The target was the Death-on-curing protein from Nocardia: MRPEALIKCNQRVTEGKGAIRDLGLAAAAATRPDQIALGREAYPTPELKAAAVFQSVIRDQPFTEGNKMTAWVAVRLLLNCYGLVPTIEPAAVVTLIDTIATERTEVAWIADQLLVRPR

The starting binder was an antibody Fv, with heavy and light variable domains: VH: EVTLKESGPALVKPTQTLTLTCTFSGFSLSNSAIEVGWIRQPPGKALEWLANINANDKKYYNPSLKNRLTISKDTSKNQVVLTMTNMDPVDTATYYCARLVLNLFDVWGQGTMVTVSS VL: DIQMTQSPSSLSASVGDRVTITCLASEDIDKRLAWYQQKPGKAPKLLIYAARHLYSGVPSRFSGSGSGTDYTLTISSLQPEDFATYYCQQTLSKLLTFGGGTKVEIK

The site combined helical target residues, including Pro3, Gln11, Leu23, Gly24 and Thr31, with a loop carrying Ile20, Arg21 and Asp22. At the start, heavy Val101, Leu104 and Asp106 and light Tyr55 gathered around target Leu23, while heavy Arg99 formed a salt bridge with target Asp22. Antibody residues are marked heavy or light and numbered sequentially along each chain. All structures and outcomes here are computed predictions, plausible but untested by experiment.

Trial 1 changed heavy Arg99 to Asn and heavy Val101 to Ala, both in CDR-H3. It scored far below the starting design. The variant could not be placed reliably on the target, so only the old contacts offered an explanation. Neutral Asn could not keep the salt bridge to target Asp22, and Ala had less surface to lay against target Leu23. Either loss may have mattered.

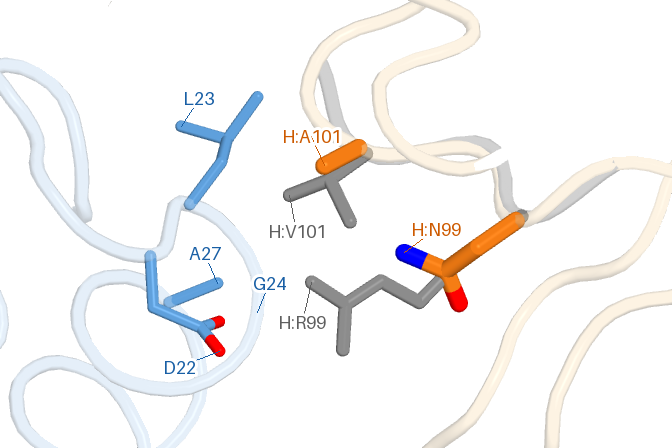
Heavy Arg99 to Asn and Val101 to Ala, overlaid on the earlier pose, with old side chains gray, new ones orange and target residues, including Asp22 and Leu23, blue. These views use one predicted model apiece and draw its polar contacts as dashes; the discussion ignores those that don't recur across predictions.

Trial 2 combined heavy Leu104 to Ile, light Arg32 to Ser and light Tyr55 to Asp. It was predicted to bind far more weakly than the start, and no dependable pose emerged. Light Arg32 had lacked a steady contact, but heavy Leu104 had touched target Leu23, and light Tyr55 had covered target Ile20 and Leu23. Putting a carboxylate beside those nonpolar side chains was one likely cost.

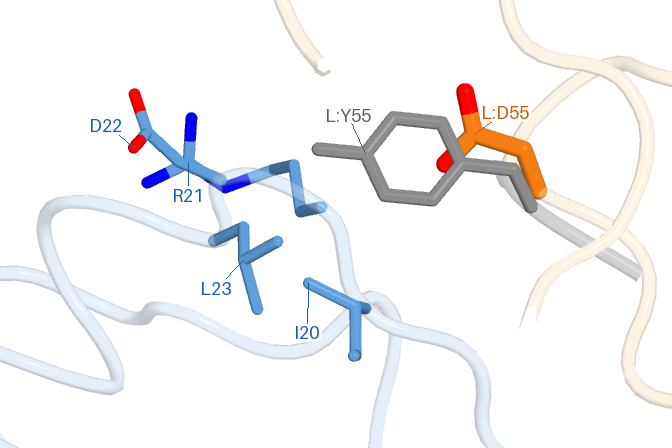
Light Tyr55 to Asp, overlaid on the earlier pose beside target Ile20 through Leu23.

In trial 3, heavy Asn31 to Arg and light Ser56 to Thr scored below the start. In CDR-H1, Arg traded a hydrogen bond to target Thr31 for one to target Gln35 and leaned on target Ala28, but its charge came close to target Arg32, which may have repelled it. Light Thr56, like Ser, only grazed the target loop. Light Tyr55 also lost its hold on target Leu23.

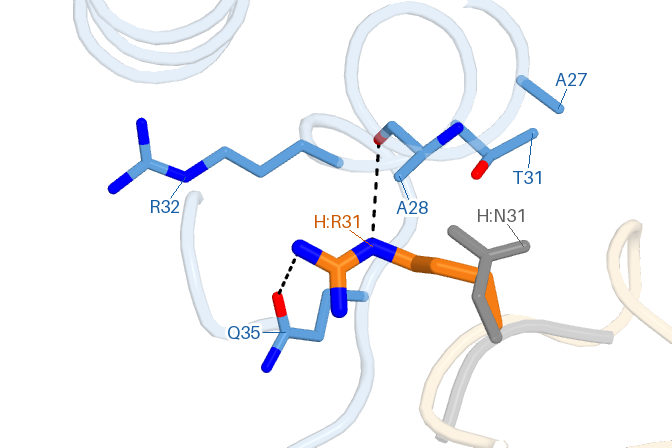
Heavy Asn31 to Arg, with target Ala28, Thr31, Arg32 and Gln35.

Trial 4 paired heavy Ala33 to Tyr with light Asp30 to Asn. It scored about level with the start, which remained the best design so far. Ala in CDR-H1 had scarcely reached the target, whereas the Tyr ring rested against target Pro3 and Thr31. Light position 30 made no lasting contact in either form. The added packing brought no clear benefit in this pairing.

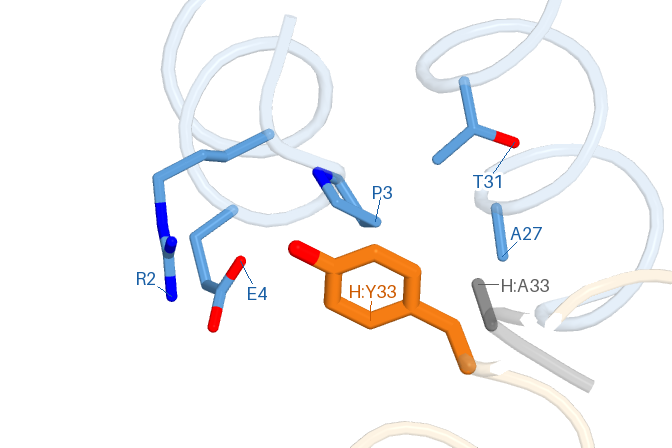
Heavy Ala33 to Tyr, with target Pro3, Ala27 and Thr31.

Trial 5 changed heavy Asn31 to His and heavy Ala33 to Ser. Predicted binding was far weaker than at the start, and the pose was uncertain. The bulkier His may have disrupted the hydrogen bond to target Thr31, but the old contacts did not account for so large a drop.

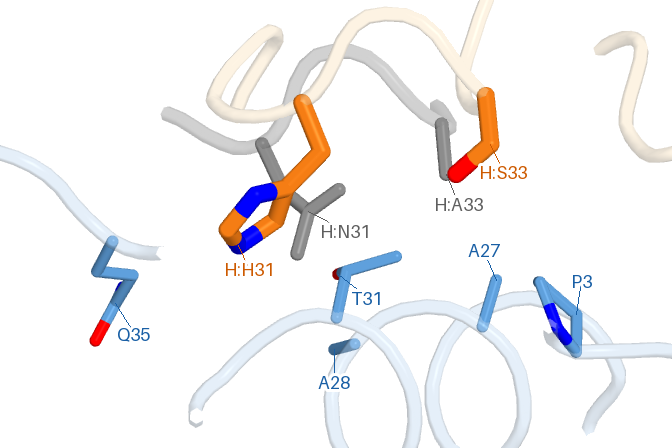
Heavy Asn31 to His and Ala33 to Ser, with target Pro3, Ala27, Thr31 and Gln35.

Trial 6, heavy Leu102 to Ile with light Ser56 to Lys, scored below the start. In CDR-H3, Ile kept the contact with target Pro3 and added target Glu4 and Leu23, while in CDR-L2, Lys lay against target Arg21. However, light Tyr55 lost both its packing and its hydrogen bond with target Leu23. New contacts can come at the expense of old ones, and here that loss may have outweighed the gains.

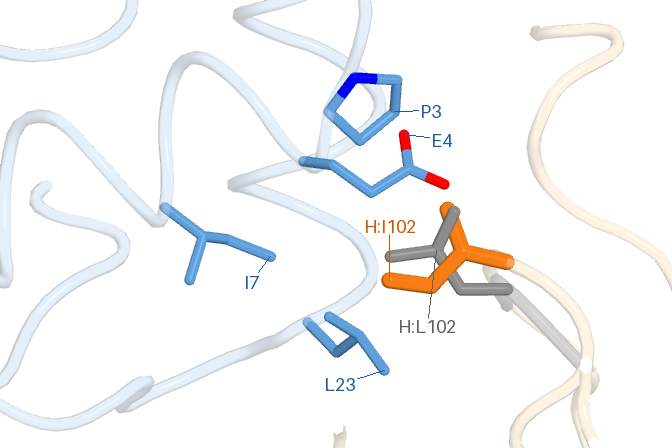
Heavy Leu102 to Ile, with target Pro3, Glu4, Ile7 and Leu23.

Trial 7 introduced heavy Arg99 to Tyr, heavy Asp106 to Ile and light Tyr55 to Ile. The variant scored far below the start and had no trustworthy pose. Replacing heavy Asp106 removed a negative charge near target Asp22, which might have helped alone. But the salt bridge to that same residue went too, as did the ring over target Ile20 and Leu23, and those losses probably dominated.

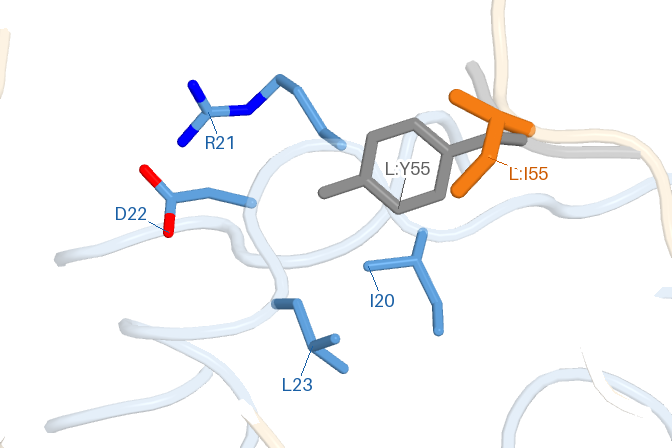
Light Tyr55 to Ile, overlaid on the earlier pose beside target Ile20 through Leu23.

Trial 8 joined heavy Ala33 to Tyr with light Leu54 to Tyr. It was predicted to bind more tightly than the start and became the best design so far. Heavy Tyr33 again met target Pro3 and Thr31, while light Tyr54 in CDR-L2 only brushed target Ala19 and Ile20. Elsewhere, heavy Leu102 reached target Glu4 and light Tyr49 reached target Ile7, although light Tyr55 lost its hydrogen bond to the target Leu23 backbone. The contrast with trial 4 suggested that the edit accompanying heavy Tyr33 mattered.

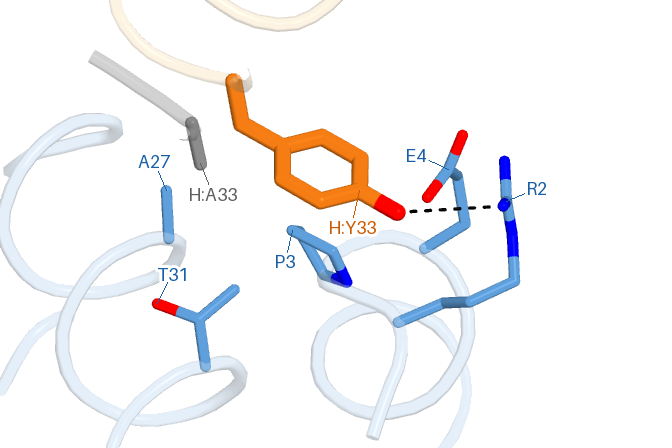
Heavy Ala33 to Tyr, with target Pro3, Glu4, Ala27 and Thr31.

Trial 9 added light Arg32 to Lys and light His53 to Tyr. It scored far above the trial 8 design, and both edits were carried forward. Light position 32 still had no steady target partner. In CDR-L2, His had contacted target Gln11, whereas the longer Tyr spanned target Gln11 and Gly16, and neighbouring light Tyr54 settled against target Ala19. A closer fit of these two rings was the likeliest explanation, though the edits were not tested separately.

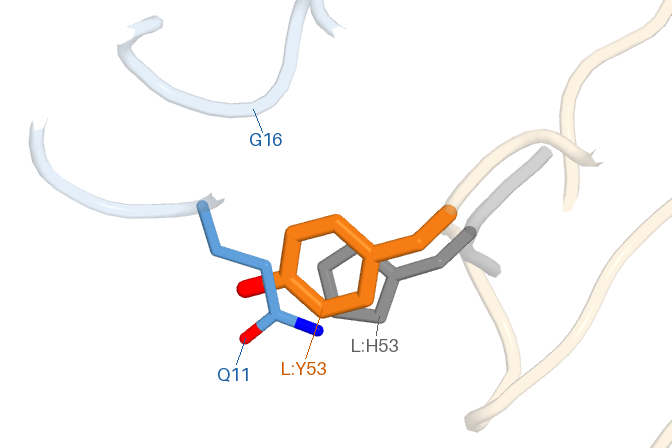
Light His53 to Tyr, with target Gln11 and Gly16.

Trial 10 changed heavy Ile34 to Gln, light Tyr49 to Leu and light Ser56 to Trp. It was predicted to bind more weakly than the trial 9 design. Gln preserved the contact with target Gly24, and Trp added packing against target Ile20 and Arg21. At the light framework position, Leu kept target Ile20 but lost target Ile7 and, lacking a hydroxyl, the hydrogen bond to target Gln11. Light Tyr53 picked up Ile7, but heavy Asn31 lost its hydrogen bonds and heavy Tyr33 left target Pro3. The larger Trp apparently could not repay these scattered losses.

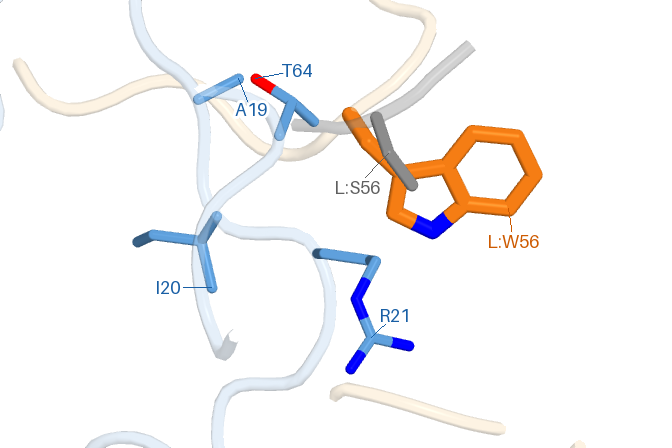
Light Ser56 to Trp, with target Ala19, Ile20, Arg21 and Thr64.

With light Arg52 to Lys and light Tyr54 to Leu, trial 11 scored far below the best design so far. Neither residue at light position 52 engaged the target steadily. Light Tyr54 had rested on target Ala19 and shared a backbone hydrogen bond with target Ile20, whereas Leu merely skimmed Ala19. Light Tyr49 lost target Ile7 and Gln11, and light Tyr53 lost target Gly16, suggesting that the ring had helped position this whole stretch.

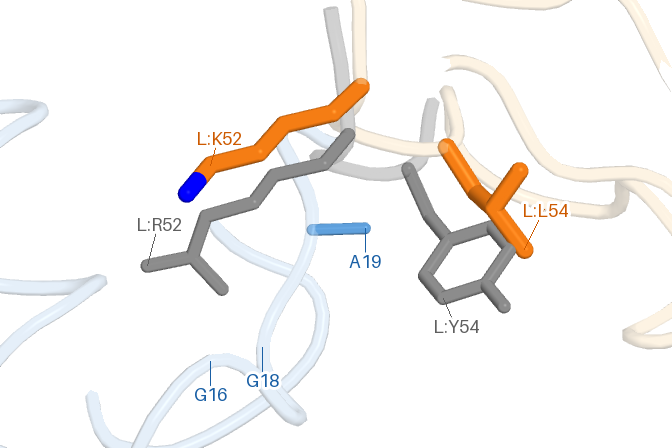
Light Tyr54 to Leu and Arg52 to Lys, with target Gly16, Gly18 and Ala19.

Trial 12 combined heavy Ser30 to Thr, light Arg52 to Lys and light Ser56 to Arg. It scored above the trial 9 design, and all three edits were kept. The first two positions had no stable target contact before or after. Light Arg56 retained the backbone hydrogen bond with target Ile20, lay along target Arg21 and hydrogen-bonded to its backbone. That may have outweighed the lost bond between heavy Asn31 and the target Ala27 backbone. Because light Lys52 was tolerated here, losing Tyr54 became the likelier cause of the drop in trial 11.

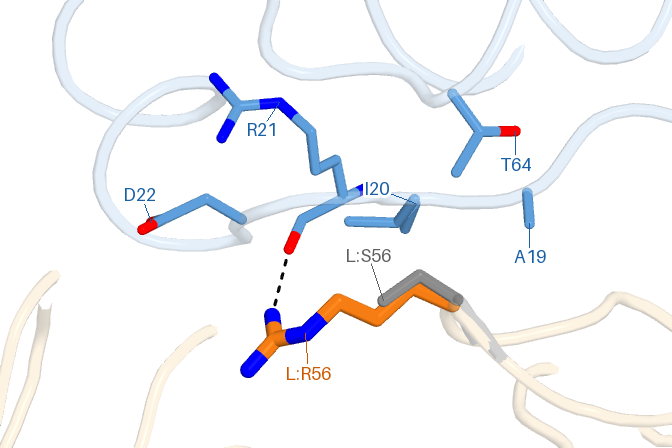
Light Ser56 to Arg, with target Ile20, Arg21, Asp22 and Thr64.

Trial 13 changed heavy Tyr33 to Asn and light Arg56 to Ser. It was predicted to bind far more weakly than the trial 12 design. Asn gave up the ring's packing against target Pro3 and Thr31, and Ser kept only the backbone bond with target Ile20. Heavy Leu102 also lost target Glu4, while heavy Asp106 and light Tyr49 lost hydrogen bonds to target Leu23 and Gln11, respectively. Shortening both side chains seemed to loosen the wider interface.

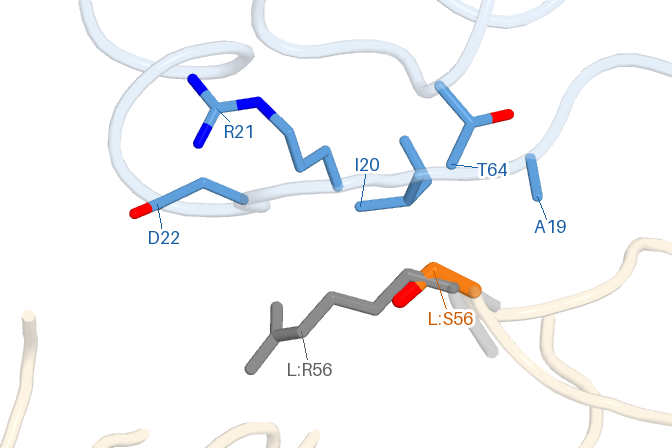
Light Arg56 to Ser, with target Ile20, Arg21, Asp22 and Thr64.

In trial 14, heavy Tyr33 to Phe and light Arg56 to Asn scored below the best design so far. Phe preserved the packing against target Pro3 and Thr31. Asn kept the bond with target Ile20 and touched target Arg21 and Thr64, but made no hydrogen bond to the Arg21 backbone. That missing bond was a plausible cause, although the lost Tyr hydroxyl could not be excluded.

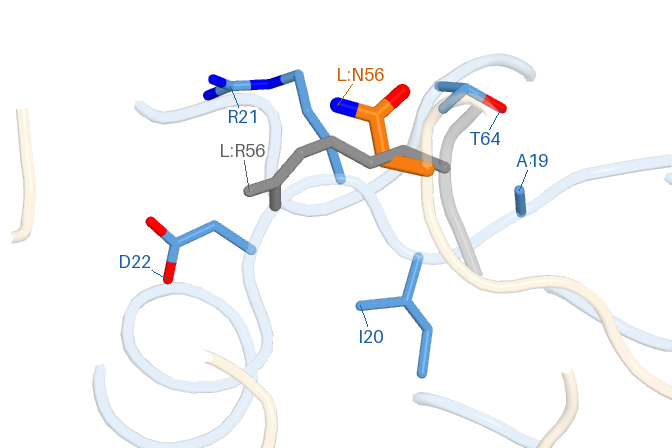
Light Arg56 to Asn, with target Ile20, Arg21 and Thr64.

The trial 12 design was the best overall and scored far above the start. It carried heavy Thr30 and Tyr33, together with light Lys32, Lys52, Tyr53, Tyr54 and Arg56: VH: EVTLKESGPALVKPTQTLTLTCTFSGFSLTNSYIEVGWIRQPPGKALEWLANINANDKKYYNPSLKNRLTISKDTSKNQVVLTMTNMDPVDTATYYCARLVLNLFDVWGQGTMVTVSS VL: DIQMTQSPSSLSASVGDRVTITCLASEDIDKKLAWYQQKPGKAPKLLIYAAKYYYRGVPSRFSGSGSGTDYTLTISSLQPEDFATYYCQQTLSKLLTFGGGTKVEIK

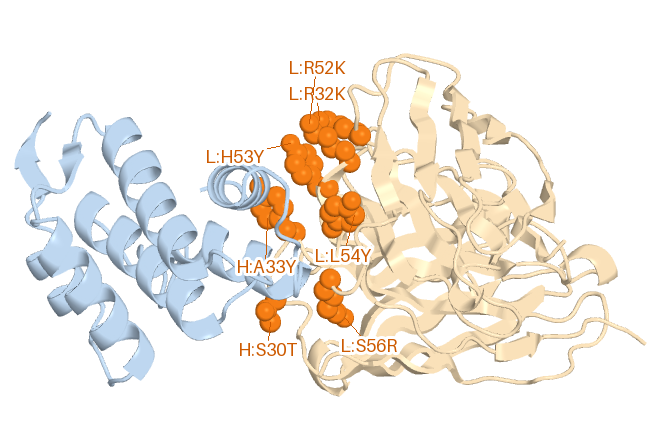
The final complex, with the target pale blue, the antibody pale orange and side chains that differ from the start as orange spheres.

For this target, the predictions favored a nonpolar core of heavy Val101, heavy Leu104 and light Tyr55 around target Leu23, with positively charged heavy Arg99 facing target Asp22. Nearby, they favored heavy Leu102 against target Pro3, an aromatic ring at heavy position 33 over target Pro3 and Thr31, and small, polar heavy Asn31 bonding to Thr31. Tyrosines at light positions 49, 53 and 54 suited the surface from target Ile7 to Ile20. At light position 56, Arg appeared best suited because it also bonded to the target Arg21 backbone, whereas Lys, Trp and Asn only lay against that residue.

The combinations to avoid were those that removed the salt bridge, replaced light Tyr49, Tyr54 or Tyr55 with nonaromatic residues, enlarged heavy Asn31, or shortened heavy Tyr33 and light Arg56 together. Since every trial changed several residues, each preference at a single position remained an inference.